The starting design is a nanobody (VHH) set against the PH domain of the guanine nucleotide-binding protein alpha-3 subunit from Dictyostelium discoideum. Every structure and effect on binding described here comes from a model that predicts complexes and scores their interfaces; none is measured.

Target sequence: RETLRAYLSKKGHVVKNWKLRLFVLKPGSSYMEYFVDETKEQQHLPQGRVPLYGTRVMEYVYNSNNNPREFCLSVETENKNWIISTGSKAQQLEWIEAIKHAIE

Starting design: QVQLVESGGGLVQPGGSLRLSCVDSRSISSPYYMNWYRQAPGKERELVAALDNYGNAAYADSVKGRFTISRDNAKNTVYLQMRDLKPEDTAVYYCNLLLVYGSGPSPWGQGTQVTVSS

The two are predicted to dock like this:
Amino acid sequence: RETLRAYLSKKGHVVKNWKLRLFVLKPGSSYMEYFVDETKEQQHLPQGRVPLYGTRVMEYVYNSNNNPREFCLSVETENKNWIISTGSKAQQLEWIEAIKHAIE
Amino acid sequence: QVQLVESGGGLVQPGGSLRLSCVDSRSISSPYYMNWYRQAPGKERELVAALDNYGNAAYADSVKGRFTISRDNAKNTVYLQMRDLKPEDTAVYYCNLLLVYGSGPSPWGQGTQVTVSS
């Protein structure tokens, strides 16, 4: 298996807007990491990490009359949930399956 | 190995427009991004816009509504159309490729200077 990358938007936790991040999923990692961009990835300076154990990933329906988003997924832990918007149905399904595989 | 060539920079007044070009002669069969970045003096290089090979675009908040990334597949060229330029847009602009799978991004080119000044 190989490293998977995408620019995806995540819902902010403090400021509740959508933030563009480079998500990176490496084979065998205990975390999925996200970076401002690949320069930060090359520097090993993630903006955040999503634990890949004790977590659930699923399709997510984001209904907002003010800012609707299609093709979302959620990654849920006991303390924190990430809501992530992808660019297409195909990308949504690919990332859900990749994250599920990495959780196992 | 592949070096993307940026062009189209220059001096422009505030409120003006420029279109940057990035030529890539590669034939890539796996998913990838062609992205625009910028680096202002004394600052780190930052992503401006990302475009995947299916035409989906994403933008940094600082340029949303003013910049548009697009591609002309017949010319193997990715464009950054910049409108309503501001002094804070002054930077060297770079394009680069990022593979969705596997290895990281290609080496950086020389970039193209954009200067927004009265």

Residues are numbered sequentially along each chain, not by an antibody scheme. The binder's CDR3 loop runs beside the target's first strand, with Val100 and Gly102 making backbone-to-backbone hydrogen bonds to target Arg5 and Thr3. Binder Tyr33, Leu47, Ala50 and Leu98 gather around target Tyr7. The framework also takes part: its Tyr37 hydrogen-bonds to target Glu38 and its Glu44 forms a salt bridge with target Lys40, while its Lys64 lies near the similarly charged target Arg69.

Each round mutates the best design so far, initially this one, and mutations are carried forward only if the variant scores above it.

## Round 1: Ala50Ser and Gly102Arg

Ala50, in CDR2, rests against target Tyr7, and the backbone of Gly102 hydrogen-bonds to target Thr3 and Arg5. With serine and arginine in their places, predicted binding is reduced.

The model cannot place this variant with confidence, so there are no new contacts to read. Arginine may crowd a close backbone approach, or serine may suit the aromatic neighbour poorly; the two effects cannot be separated.

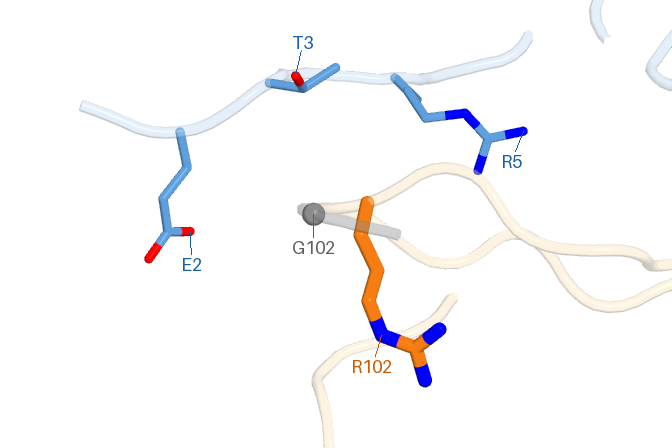
Gly102Arg near target Glu2, Thr3 and Arg5, with the old side chain in gray, the new one in orange and target residues in blue. Each close-up shows one of several predicted models, with close polar atoms joined by dashes; the discussion ignores those that don't recur across predictions.

## Round 2: Tyr33Leu and Ser103Arg

In CDR1, Tyr33 lies against target Ala6 and Tyr7 and hydrogen-bonds to the latter's backbone. Ser103, in CDR3, only grazes target Arg5. The double mutant is far less likely to bind, by the model.

No reliable arrangement emerges. Leucine has neither tyrosine's ring nor its hydroxyl, and arginine would bring a positive charge near target Arg5. Either could be responsible.

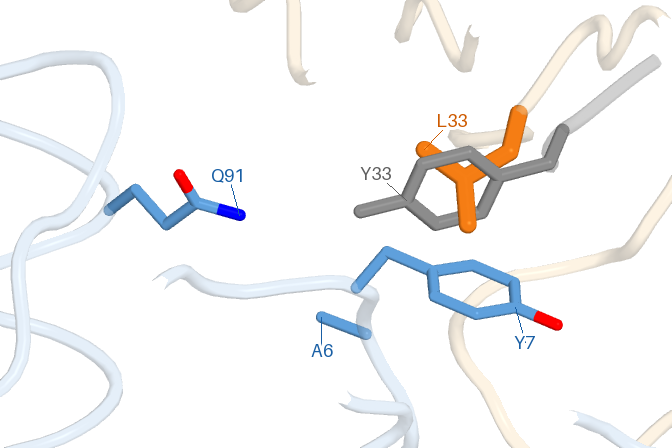
Tyr33Leu beside target Ala6, Tyr7 and Gln91.

## Round 3: Tyr101His

Tyr101 reaches from CDR3 to contact target Leu4 and Glu94, hydrogen-bonding to the glutamate. The histidine variant scores below the starting design.

His101 merely brushes target Glu2. Its shorter side chain probably cannot both cover the leucine on the target's strand and reach the glutamate on its helix.

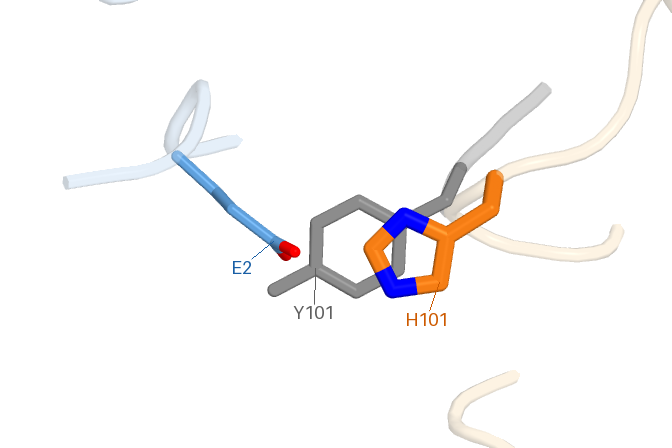
Tyr101His near target Glu2, with the old binder laid onto the new pose.

## Round 4: Tyr59His

Tyr59, in CDR2, has only marginal contact with target Leu20. Changing it to histidine is predicted to be harmful.

The binder's placement becomes uncertain, which so slight a contact does not explain. The tyrosine may help support the nanobody's own structure.

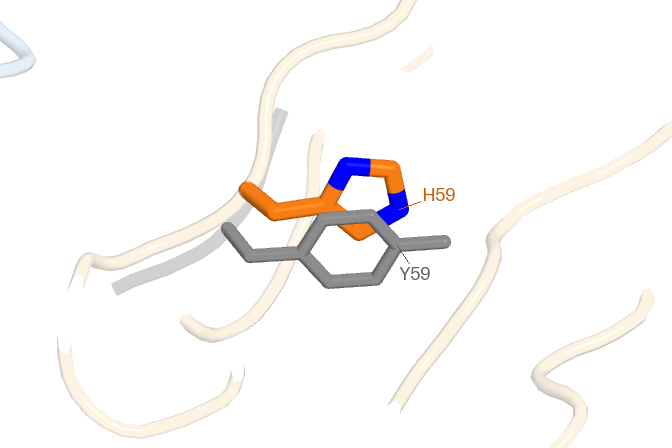
Tyr59His, with no target residue close enough to be drawn.

## Round 5: Leu98Pro and Gly104Ala

Both positions are in CDR3. Leu98 nestles among target Arg5, Tyr7, Leu22 and Glu38, whereas Gly104 has no consistent partner. Predicted binding is greatly reduced.

The model finds no convincing complex. Proline is the likelier cause, since it lacks leucine's reach, restricts the backbone and removes an amide hydrogen, but alanine may contribute.

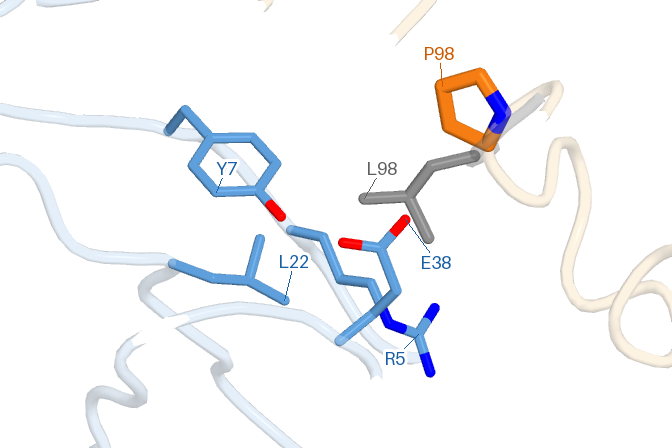
Leu98Pro among target Arg5, Tyr7, Leu22 and Glu38, with the variant laid onto the earlier design's pose.

## Round 6: Leu99Glu

The next CDR3 residue, Leu99, just skims target Arg5. With glutamate here, the design is inferior by the score.

Glu99 also only skims the arginine and forms no salt bridge, while binder Leu98 loses its packing against target Tyr7. Opposite charges need suitable geometry to pair, and this mutation seems instead to unsettle its neighbour.

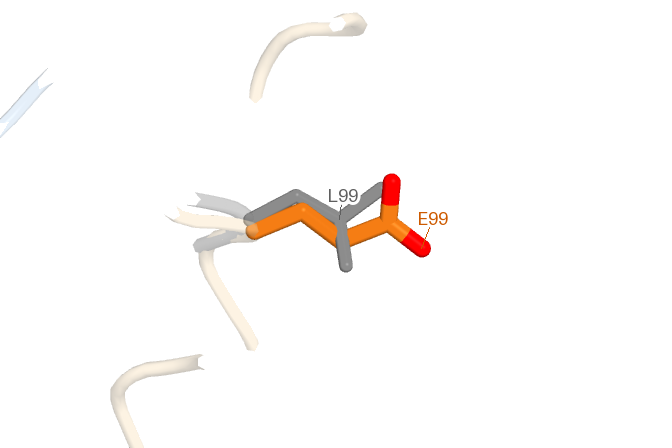
Leu99Glu, with no target residue near enough to appear.

## Round 7: Ala58Met

Ala58, in CDR2, sets its methyl group against target Leu20. Methionine makes the nanobody more likely to bind, by the model, and this becomes the best design so far.

Met58 contacts both Leu20 and Tyr7 of the target, although binder Ala50 loses its contact with that tyrosine. A long, flexible, nonpolar side chain plausibly covers this hydrophobic patch more fully.

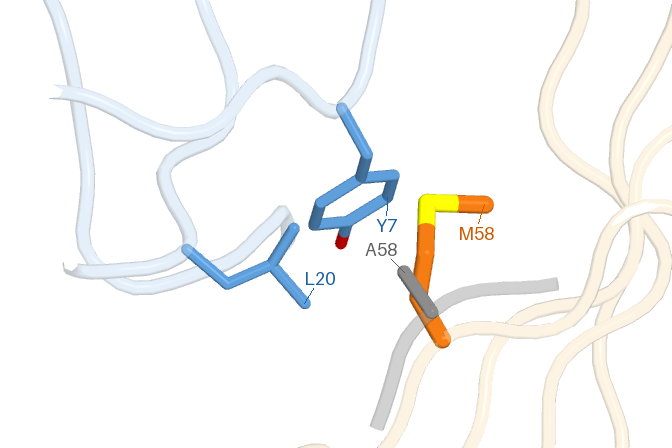
Ala58Met with target Tyr7 and Leu20.

## Round 8: Leu99Glu and Gly104Gln

In the design carrying Met58, Leu99 and Gly104 each lightly touch target Arg5. Replacing them with glutamate and glutamine is predicted to be harmful.

Glu99 remains at the fringe of the arginine, and Gln104 finds no lasting contact. Binder Leu98 again loses packing, this time against target Arg5. The resemblance to round 6 suggests that Glu99 disturbs its neighbour, though glutamine may share the blame.

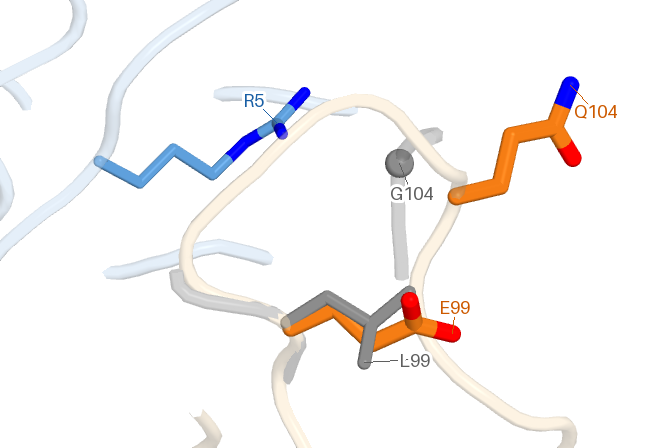
Leu99Glu and Gly104Gln near target Arg5.

## Round 9: Pro31Leu and Tyr101Phe

Pro31, in CDR1, makes no regular contact with the target. Tyr101 now lies against target Glu2 and Leu4 and still hydrogen-bonds to target Glu94. This variant scores far below the best design so far.

Its position on the target is unresolved. Phenylalanine lacks the hydroxyl needed for the glutamate bond, an explanation consistent with round 3, but leucine could also reshape CDR1.

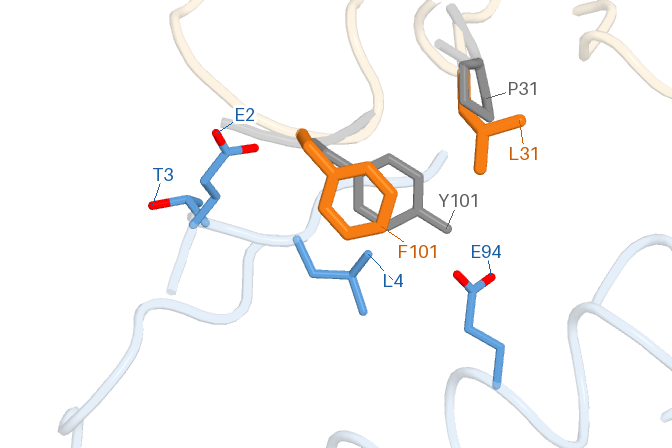
Tyr101Phe and Pro31Leu, shown with target Glu2, Thr3, Leu4 and Glu94.

## Round 10: Asp52Ser and Ser103Tyr

Asp52, in CDR2, has no stable partner on the target, while Ser103 hydrogen-bonds through its backbone to target Arg5. Predicted binding is improved, and both mutations are kept alongside Met58.

Tyr103 packs against target Thr3, Arg5 and Glu41 and hydrogen-bonds to that glutamate. Further hydrogen bonds appear from binder Tyr33 to target Gln91, binder Glu44 to target Gln43, and the backbone of binder Arg45 to target Thr39. Binder Tyr37 loses its packing on target Glu38. The new tyrosine probably helps by spanning strand and helix, though Ser52, which still does not engage the target, may act indirectly.

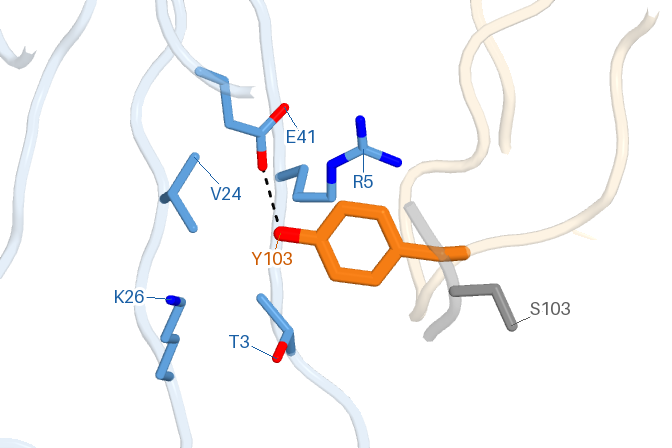
Ser103Tyr among target Thr3, Arg5, Val24, Lys26 and Glu41.

## Round 11: Tyr33Ala and Asn35Trp

Tyr33 now links target Ala6 and Tyr7 with target Gln91, and nearby Asn35 makes glancing contact with target Tyr7. The pair of CDR1 mutations is predicted to be very harmful.

Ala33 no longer holds the target. Trp35 packs against target Tyr7 and Glu38, and binder Tyr54 gains contacts with target Ala90 and Glu94. However, binder Glu44 loses its links to target Lys40 and Gln43, and binder Arg45 trades its backbone bond to target Thr39 for a side-chain one. The added contacts apparently cannot make up for those lost.

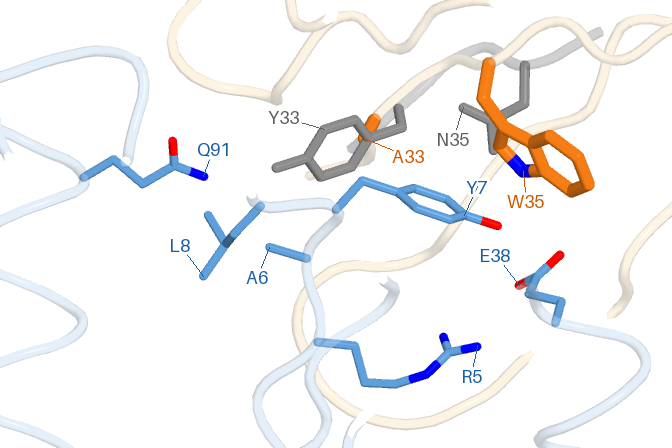
Tyr33Ala and Asn35Trp with target Arg5, Ala6, Tyr7, Leu8, Glu38 and Gln91.

## Round 12: Met58Ser and Gly102Ser

Met58 covers target Tyr7 and Leu20, and Gly102 keeps its backbone bonds to target Thr3 and Arg5. With serine at both positions, the design is far inferior by the score.

Ser58 reaches only the leucine, and Ser102 bonds only to the arginine. Hydrogen bonds to target Thr39, Glu41 and Gln43 also disappear. Reduced hydrophobic cover and weaker backbone pairing may both matter; as in round 1, position 102 may need glycine's small size and flexibility.

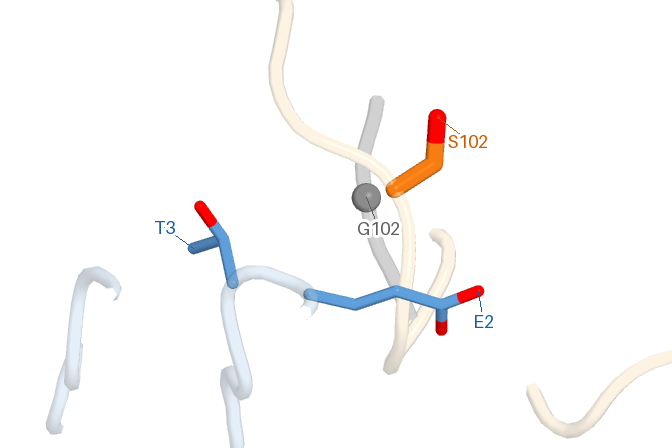
Gly102Ser beside target Glu2 and Thr3.

## Round 13: Pro31Ser and Ser106Tyr

Neither Pro31 in CDR1 nor Ser106 in CDR3 touches the target consistently. The variant scores above the best design so far, so both mutations are carried forward.

The new residues make no steady contact either. Elsewhere, binder Tyr37, Glu44 and Tyr54 gain packing against target Glu38, Thr39 and Ser88, respectively. Binder Leu47 loses packing on target Asp37, and binder Leu99 loses a backbone bond to target Arg5. These mixed changes do not clearly explain the gain, which may come from altered loop shape.

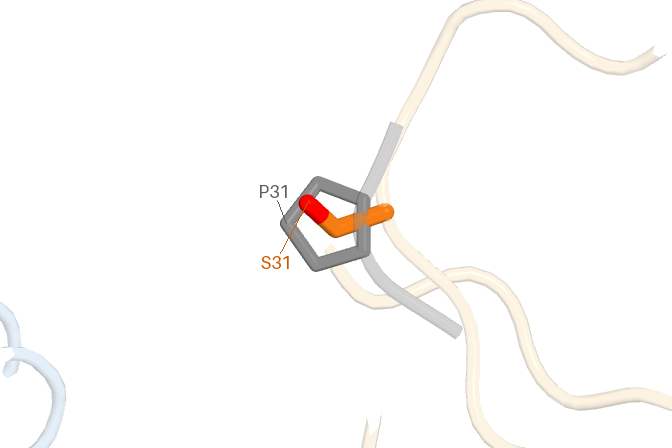
Pro31Ser, with no target residue within drawing range.

## Round 14: Tyr33Trp and Tyr54Arg

Tyr33 retains its contacts with target Ala6, Tyr7 and Gln91, while Tyr54, in CDR2, lies across target Ser88, Ala90 and Gln91. By the model, the mutant is much less likely to bind.

No dependable pose is found. Tryptophan may be too bulky and cannot reproduce tyrosine's hydrogen-bond geometry, and arginine may be a poor substitute for a ring lying against the start of a helix.

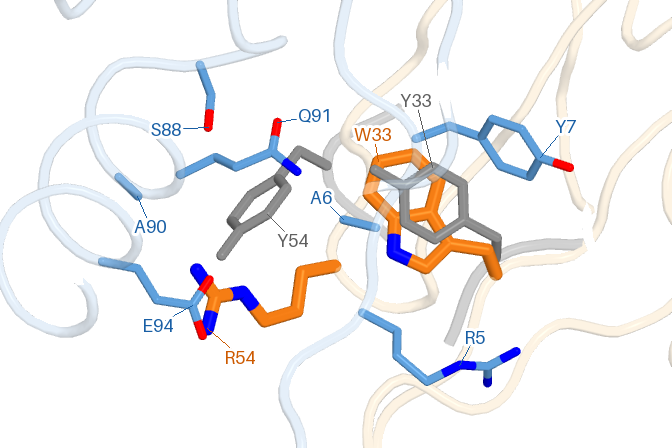
Tyr33Trp and Tyr54Arg with target residues including Ala6, Tyr7, Ser88, Ala90 and Gln91.

## Round 15: Tyr33Phe and Val100Ile

These mutations remove a hydroxyl from Tyr33, which hydrogen-bonds to target Tyr7 and Gln91, and add a carbon to Val100, whose backbone pairs with target Arg5. Predicted binding is sharply reduced.

Phe33 keeps the packing on target Ala6 and Tyr7 but loses the hydrogen bonds, while Ile100 preserves the backbone pairing. Framework contacts with target Asp37 and Thr39 are lost too. A need for the hydroxyl would fit every replacement of Tyr33, although each came with a second mutation.

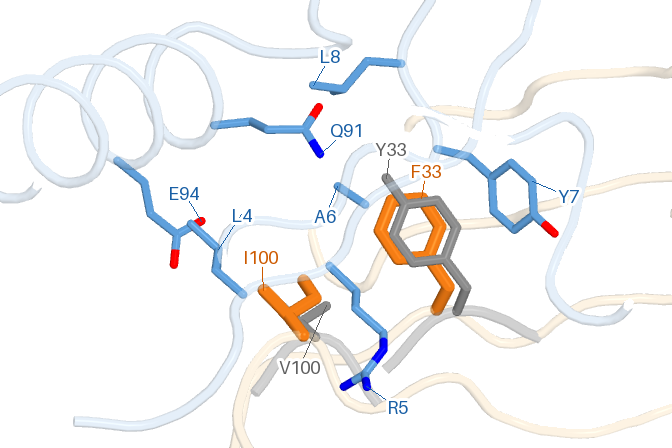
Tyr33Phe and Val100Ile with target residues including Arg5, Ala6, Tyr7 and Gln91.

## Round 16: Tyr101Ile and Tyr103Arg

Tyr101 sits against target Leu4 and bonds to target Glu94; Tyr103 sits against target Thr3 and Arg5 and bonds to target Glu41. The variant scores far below the best design so far.

Ile101 contacts only target Glu2, Arg103 scarcely meets target Arg5, and binder Leu98 leaves target Leu22. Despite its charge, Arg103 forms no salt bridge with target Glu41. Both sites seem to prefer a ring tipped with a hydroxyl.

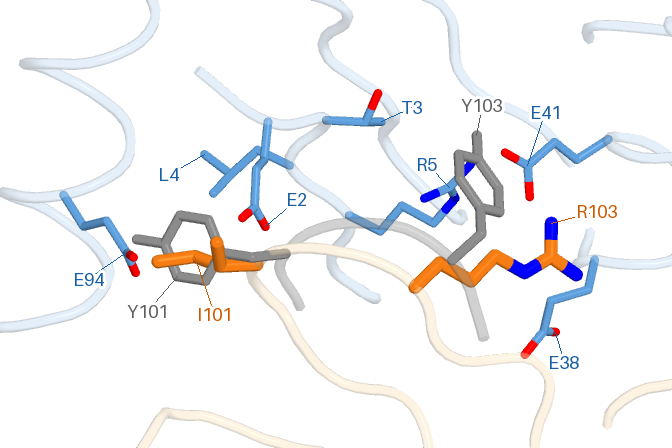
Tyr101Ile and Tyr103Arg with target residues including Glu2, Leu4, Arg5, Glu41 and Glu94.

## The resulting design and what the target favors

The best design overall comes from round 13 and carries Pro31Ser, Asp52Ser, Ala58Met, Ser103Tyr and Ser106Tyr. It scores far above the start, and its interface is predicted with confidence.

Final design: QVQLVESGGGLVQPGGSLRLSCVDSRSISSSYYMNWYRQAPGKERELVAALSNYGNAMYADSVKGRFTISRDNAKNTVYLQMRDLKPEDTAVYYCNLLLVYGYGPYPWGQGTQVTVSS

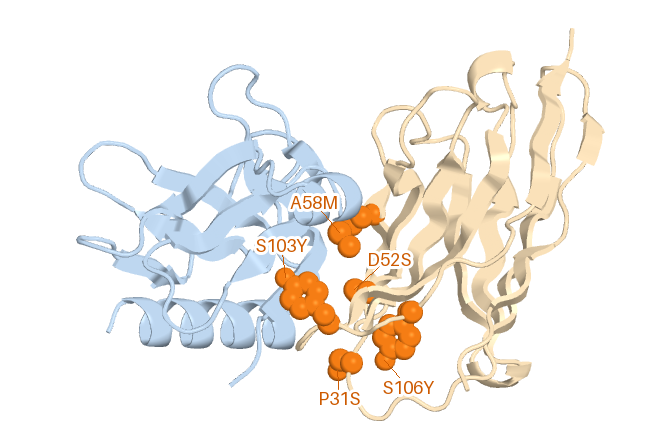
The whole final complex, with the target in pale blue, the binder in pale orange and side chains that differ from the start as orange spheres.

The predictions favor a binder that pairs its CDR3 backbone with target Thr3 and Arg5 through Val100 and a small, flexible Gly102. They favor nonpolar side chains, notably binder Met58 and Leu98, over the patch formed by target Tyr7, Leu20 and Leu22. Tyrosines at binder positions 33, 101 and 103 share a pattern: each packs along the target's first strand and hydrogen-bonds to a helix residue, respectively Gln91, Glu94 and Glu41. Framework Tyr37, Glu44, Arg45 and Leu47 add polar contacts along the target from Asp37 to Gln43, the last two through their backbones.

Of the retained mutations, only Ala58Met is shown to help the score alone, and any benefit from Ser31, Ser52 or Tyr106 is presumably indirect. The predictions argue against proline at binder position 98, glutamate at 99, histidine at 59 and larger residues at 102. They also discourage replacing the interface tyrosines, even with other aromatics, or adding a charge simply because an opposite one lies nearby.